The target is a Nif11-like leader peptide family natural product precursor from Treponema primitia.

Target sequence: MAMHSAIEFIDRIRRDRSFRIAGYSVNTPEQFSAWIKAAGYNFTAGEIDDAFRVILLKAADEEAAEEIKEIRQWYTLQAQGMRS

Starting nanobody, numbered sequentially: QVQLVESGGGSVQAGGSLRLSCAASGYTSIINIYGWFRQAPGKEREGVAALRTSSGKTYYADSVKGRFTVSLDNAKNTVYLQMNSLKPEDTALYYCAAAPFGPSRILRPDEYDYWGQGTQVTVSA

A model of the two together, with the target as the first chain:
């Protein structure tokens, strides 16, 4: 259940510019988690990590892989609150 | 928030060179894409060059390949655009832009979230 939700979340971030811009605006890990849940997604930290690995393995080319790695880096910063 | 401040614009004769700078400040750790755009009067803003910080990969519009070079100084959070062999067609207001990540169309302005005020480049015949 939850890994499928993580894959859908990442796909939404890739496809839906308005959705990902809303994600940029969230300021705390708690608000980030709440935003994800309010949008209908539910997954653990391990499940989103696994989802990124699966999507990276399936990336069609180098540009797609770079985009996914950038999304992963952004997700990690937002989820962990490593702003300074 | 991320702030971008361009500098280095000016007037130059055709065939000359200019180096533009874009100093980034604020929450820059989330930025993976920097881009340079330009807009001439009455025209749409167009992508000139871009750099992915994650890989160091650079991208150029066909009209500037071989003449312009984009680079990044990570220590200063400053992006440069070295412009050589300038032509009157290069006259425009040049903008620095940034985003956390971008799709494969990295030279499209609608993919960028943070923008500078612009610096004017004027190339005389």
């Amino acid at each position: 259940m939850a890994m499928h939700s993580a894959i859908e979340f990442i796909d939404r971030i890739r496809r839906d510019r308005s959705f990902r811009i809303a994600g940029y605006s969230v300021n705390t890990p708690e608000q980030f988690s709440a935003w994800i849940k309010a949008a209908g997604y539910n997954f653990t930290a391990g499940e989103i990590d696994d989802a990124f690995r699966v999507i990276l393995l399936k990336a069609a080319d180098e540009e797609a892989a770079e985009e996914i790695k950038e999304i992963r880096q952004w997700y990690t910063l937002q989820a962990q609150g490593m702003r300074s | 928030q991320v702030q971008l401040v361009e500098s280095g614009g000016g007037s130059v004769q055709a065939g000359g060179s200019l180096r533009l700078s874009c100093a980034a400040s604020g929450y820059t750790s989330i930025i993976n894409i920097y881009g340079w755009f330009r807009q001439a009067p009455g025209k749409e803003r167009e992508g000139v060059a871009a750099l992915r910080t994650s890989s160091g990969k650079t991208y150029y519009a066909d009209s500037v390949k071989g003449r312009f070079t984009v680079s990044l100084d990570n220590a200063k959070n400053t992006v440069y655009l070295q412009m050589n062999s300038l032509k009157p067609e290069d006259t425009a207001l040049y903008y620095c832009a940034a985003a956390p990540f971008g799709p494969s169309r990295i030279l499209r302005p609608d993919e960028y979230d943070y923008w500078g005020q612009g610096t004017q480049v004027t190339v005389s015949a």

All structures and outcomes here are computed, with a prediction model's score standing in for experiment.

The first round pairs the binder edits Y27I and F101Y, and the modelled interaction gets weaker. In the starting design, our first template, Y27 lies against target R83, while F101 nestles among target I13, R20, Y24, E70, I71 and W74. The variant cannot be placed reliably. An added hydroxyl may suit that largely hydrophobic pocket poorly, but either edit could be responsible.

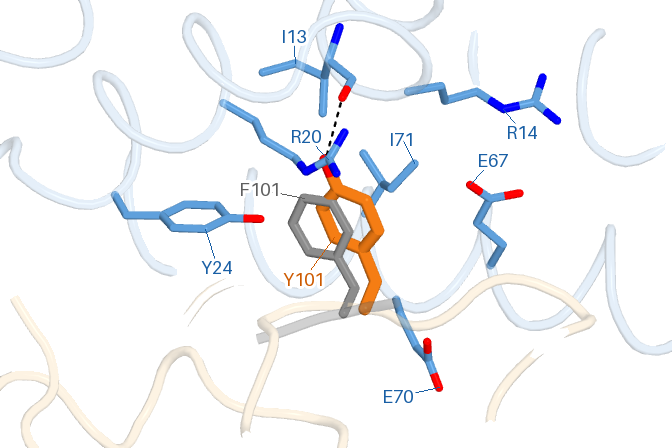
F101Y near target I13, Y24 and I71, with the old side chain gray, the new one orange and target residues blue. In every panel, a dashed line is a polar contact in that particular model; the discussion ignores those that don't recur across predictions.

S29L with Y112V is superior by the score and becomes the template. Like the serine, L29 only grazes target Q73 and L77, but V112 forms a backbone hydrogen bond to target R17, which the tyrosine merely brushed. Binder S104 gains hydrogen bonds to target E63 and E66, while binder E111 loses its salt bridge to target R20. Neither edit can be credited alone.

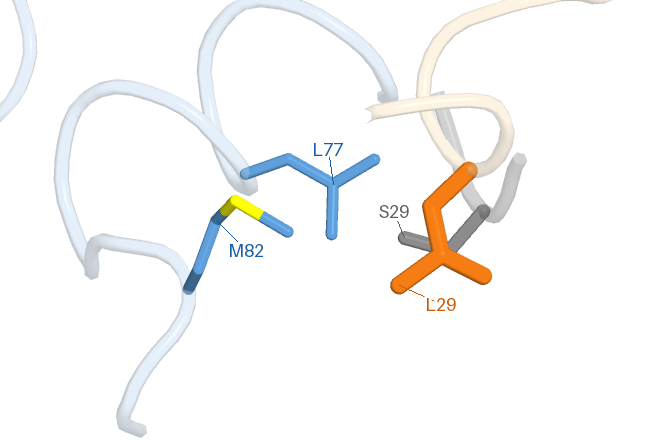
S29L beside target L77 and M82.

F101K is expected to hurt badly, and the template stands. No dependable binding arrangement emerges. Lysine probably fails because it puts a flexible, charged chain where a flat ring lay against target I13, I71 and W74.

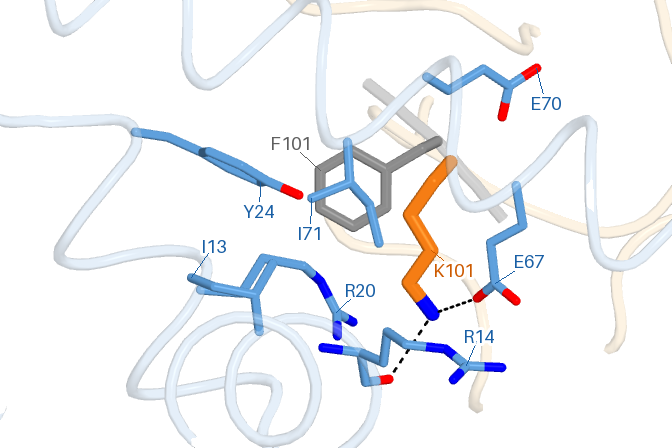
F101K among target I13, R20, Y24 and I71.

With A99R, the modelled interaction gets stronger, and the edit is kept. The alanine had no lasting target contact, and the arginine sits near target R20, a like charge that hardly explains the gain. The benefit may be indirect: binder L29 now meets target L77 and binder K57 pairs with target E66, although S104 loses its hydrogen bonds.

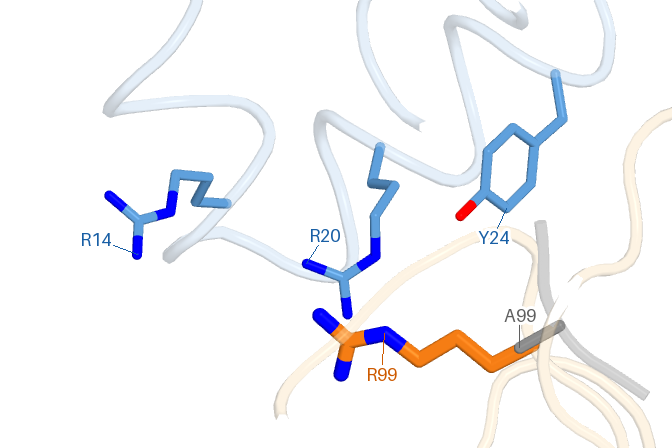
A99R near target R14, R20 and Y24.

The next round, F101L with Y114M, is far inferior by the score. Both edits remove aromatic rings that rested on target Y24, and the model no longer settles on a complex. Leucine preserves hydrophobicity but may fill the pocket less well, though the loss of Y114 could also matter.

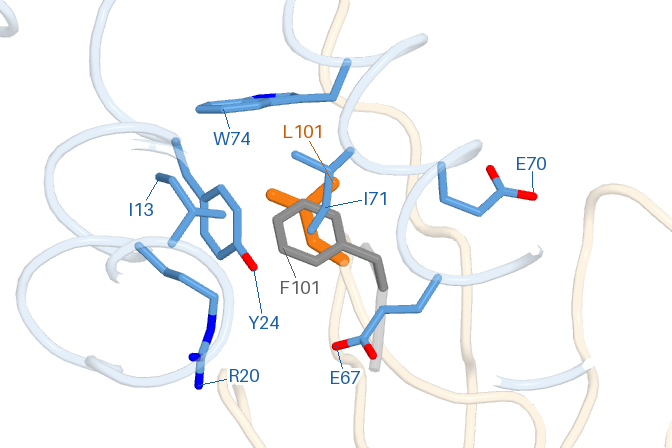
F101L among target I13, Y24, I71 and W74.

Combining Y27L and G102L makes the modelled interaction much weaker, again leaving the binder's placement uncertain. Leucine cannot reproduce the hydrogen bond from Y27 to target Q78. It also adds bulk where G102 skimmed target E67 and E70, perhaps crowding the loop beside F101.

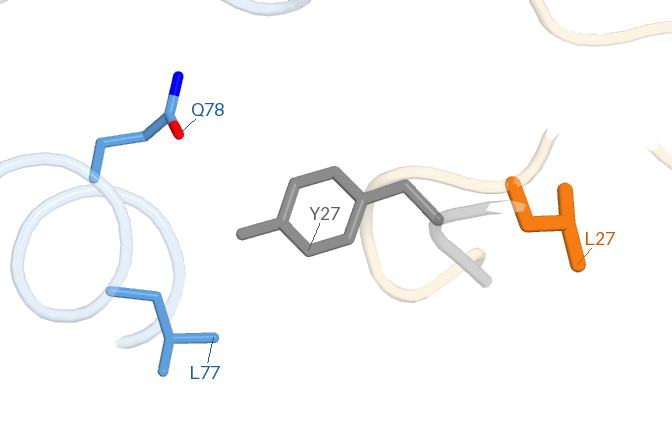
Y27L beside target L77 and Q78.

L29S with I30S is expected to hurt. L29 covered target L77, and I30 lay against target Y24 and W74, but neither serine keeps a steady contact. Small polar side chains seem a poor match for this hydrophobic patch, and the bond from binder Y27 to target Q78 disappears too.

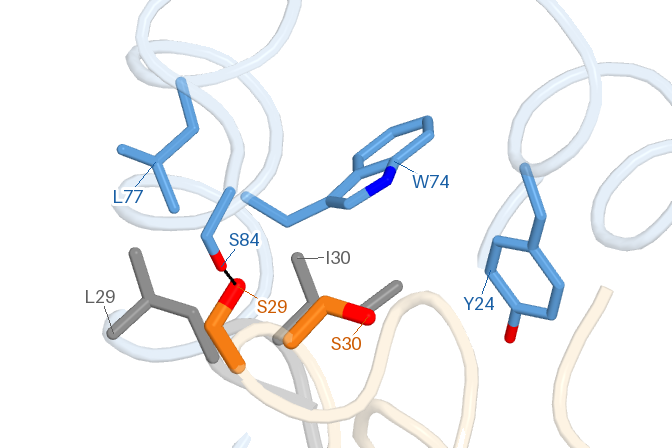
L29S and I30S near target Y24, W74 and L77.

N32K with K57N is inferior by the score. K32 touches target E70 as the asparagine did, without forming a salt bridge, while N57 gives up the one to target E66. A new charge pair between binder R99 and target E67 apparently cannot offset this and the contacts lost by binder Y27, L29 and I30.

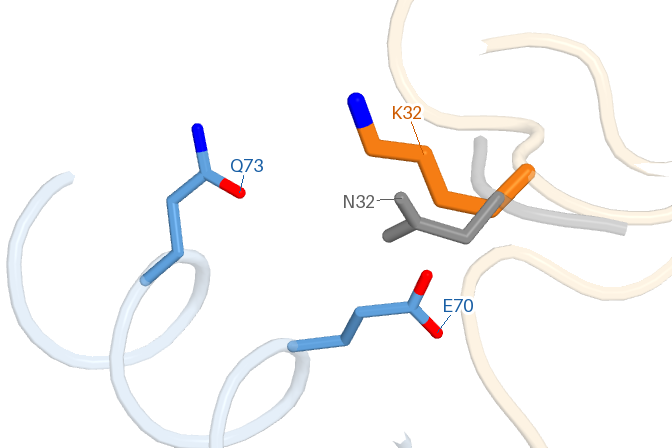
N32K beside target E70 and Q73.

The pair I30P and N32Y strengthens the modelled interaction, giving a new template. Position 30 moves from target Y24 and W74 to L77, while Y32 keeps the contact with target E70 and adds a hydrogen bond to Q73. Binder T28 and L29 now reach target R83. Proline may steady CDR1 while tyrosine extends its reach, but their contributions are not separated.

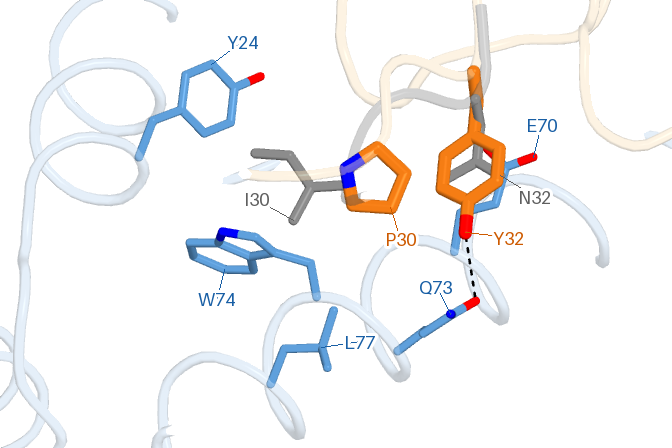
I30P and N32Y near target E70, Q73, W74 and L77.

Y32F with R52F is expected to hurt. F32 still lies against target E70 and Q73 but lacks the hydroxyl for hydrogen bonding. F52 scarcely reaches the target, whereas the arginine formed salt bridges with E66 and E70. Binder S54 and K57 also lose their bonds to these glutamates, suggesting that this acidic surface prefers polar, positive partners.

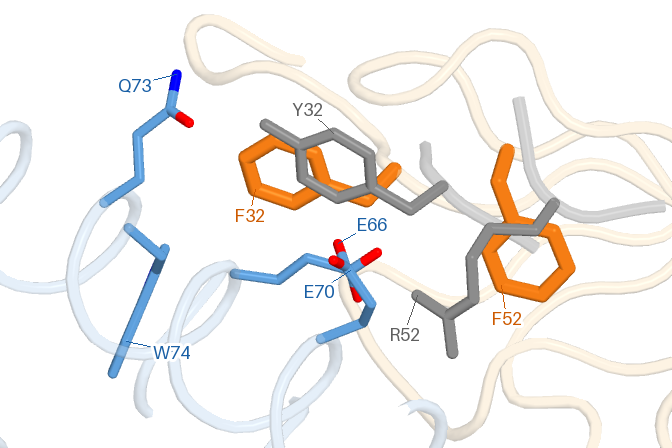
Y32F and R52F near target E66, E70 and Q73.

T28P with S104V is superior by the score, and both edits join the template. P28 gives up a hydrogen bond to target R83, and V104 exchanges one to target E66 for packing against E63 and E66, plausibly along their carbon stems. Binder Y27 now rests on target Y24 and hydrogen-bonds to W74. This resettling of CDR1 may outweigh the lost bonds, including that from binder Y32 to target Q73.

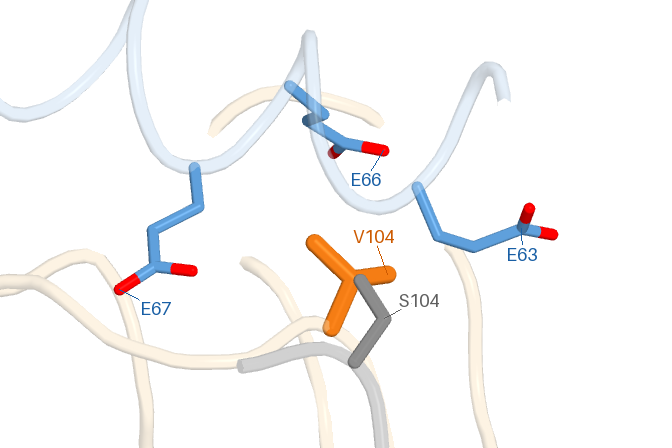
S104V beside target E63, E66 and E67.

Under V112Y and D113W, the modelled interaction gets far weaker, with no trustworthy arrangement to inspect. In the template, both positions make backbone hydrogen bonds to target R17. D113 also forms salt bridges with target R17 and R20, hydrogen-bonds to Y24 and touches I21.

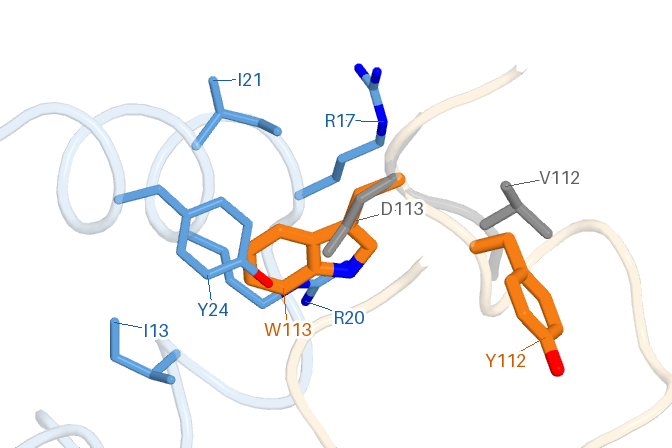
V112Y and D113W, overlaid on the template's pose, near target R17, R20 and Y24.

D113W alone is also far inferior by the score, and the binder again has no secure placement. This edit is therefore sufficient for a large loss. The likely reason is that a bulky, neutral ring cannot replace a compact carboxylate paired with the target's arginines.

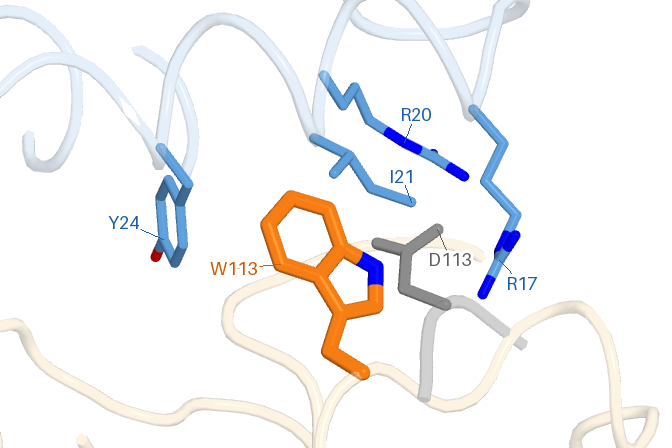
D113W beside target R17, R20, I21 and Y24.

G102R with V104T is expected to hurt severely. R102 only brushes target E67 and E70, despite its complementary charge. The more polar T104 loses valine's close fit against target E63 and E66, and binder K57 parts from E66.

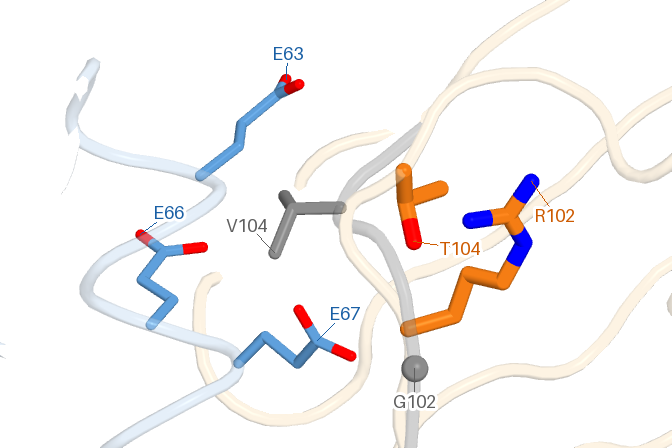
G102R and V104T near target E63, E66 and E67.

F101W weakens the modelled interaction. Tryptophan stays in the pocket, gaining contact with target R14 but losing it with E70. Aromatic character alone seems insufficient, and the larger ring probably fits less well than phenylalanine.

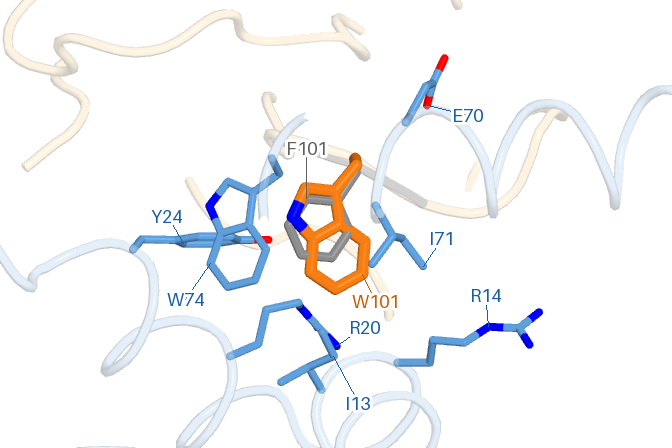
F101W among target I13, R14, Y24, I71 and W74.

On its own, G102R is far inferior by the score, so the large loss does not require V104T. The arginine again forms no salt bridge, while binder Y27, K57 and V104 lose contacts with target W74, E66 and E63, respectively. Together with the G102L variant, this suggests that the loop needs glycine's small size or backbone freedom.

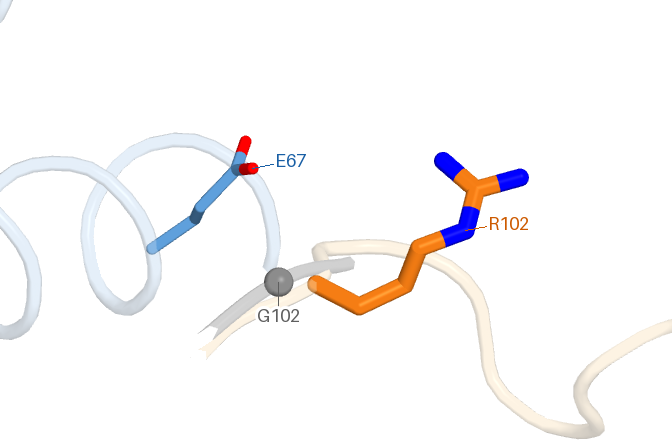
G102R beside target E67.

The best design carries T28P, S29L, I30P, N32Y, A99R, S104V and Y112V. It is far superior to the start by the score, and its interface is predicted with confidence.

Final sequence: QVQLVESGGGSVQAGGSLRLSCAASGYPLPIYIYGWFRQAPGKEREGVAALRTSSGKTYYADSVKGRFTVSLDNAKNTVYLQMNSLKPEDTALYYCAARPFGPVRILRPDEVDYWGQGTQVTVSA

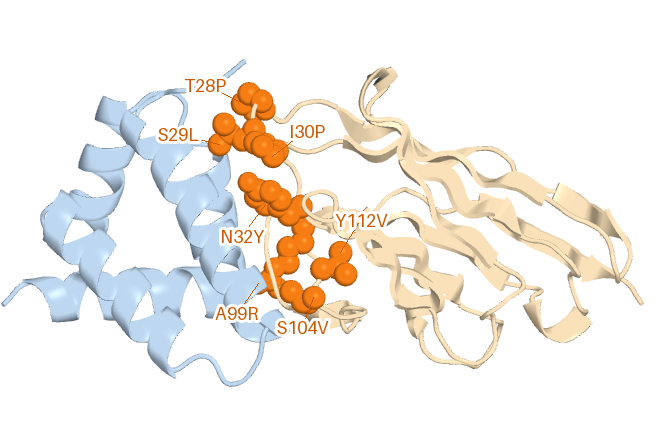
The final complex, with the target pale blue, the binder pale orange and side chains that differ from the start shown as orange spheres.

For this target, the predictions favor a CDR3 with phenylalanine at 101, filling the pocket around target I13, Y24, I71 and W74, and glycine beside it at 102. They also favor aspartate at 113, facing target R17 and R20. Arginine suits position 99, where it finally hydrogen-bonds to the backbone of target R14.

The supporting preferences come from paired edits and are less certain. Hydrophobic L29 and P30 cover target L77, Y27 and Y114 rest on target Y24, and Y32 meets target E70 and Q73. Positive R52 and K57 pair with target E70 and E66, while V104 lies along target E63 and E66.

The predictions argue against charge or extra bulk at 101, large side chains at 102, serines at both 29 and 30, and giving up the salt bridges to the target's acidic and basic patches.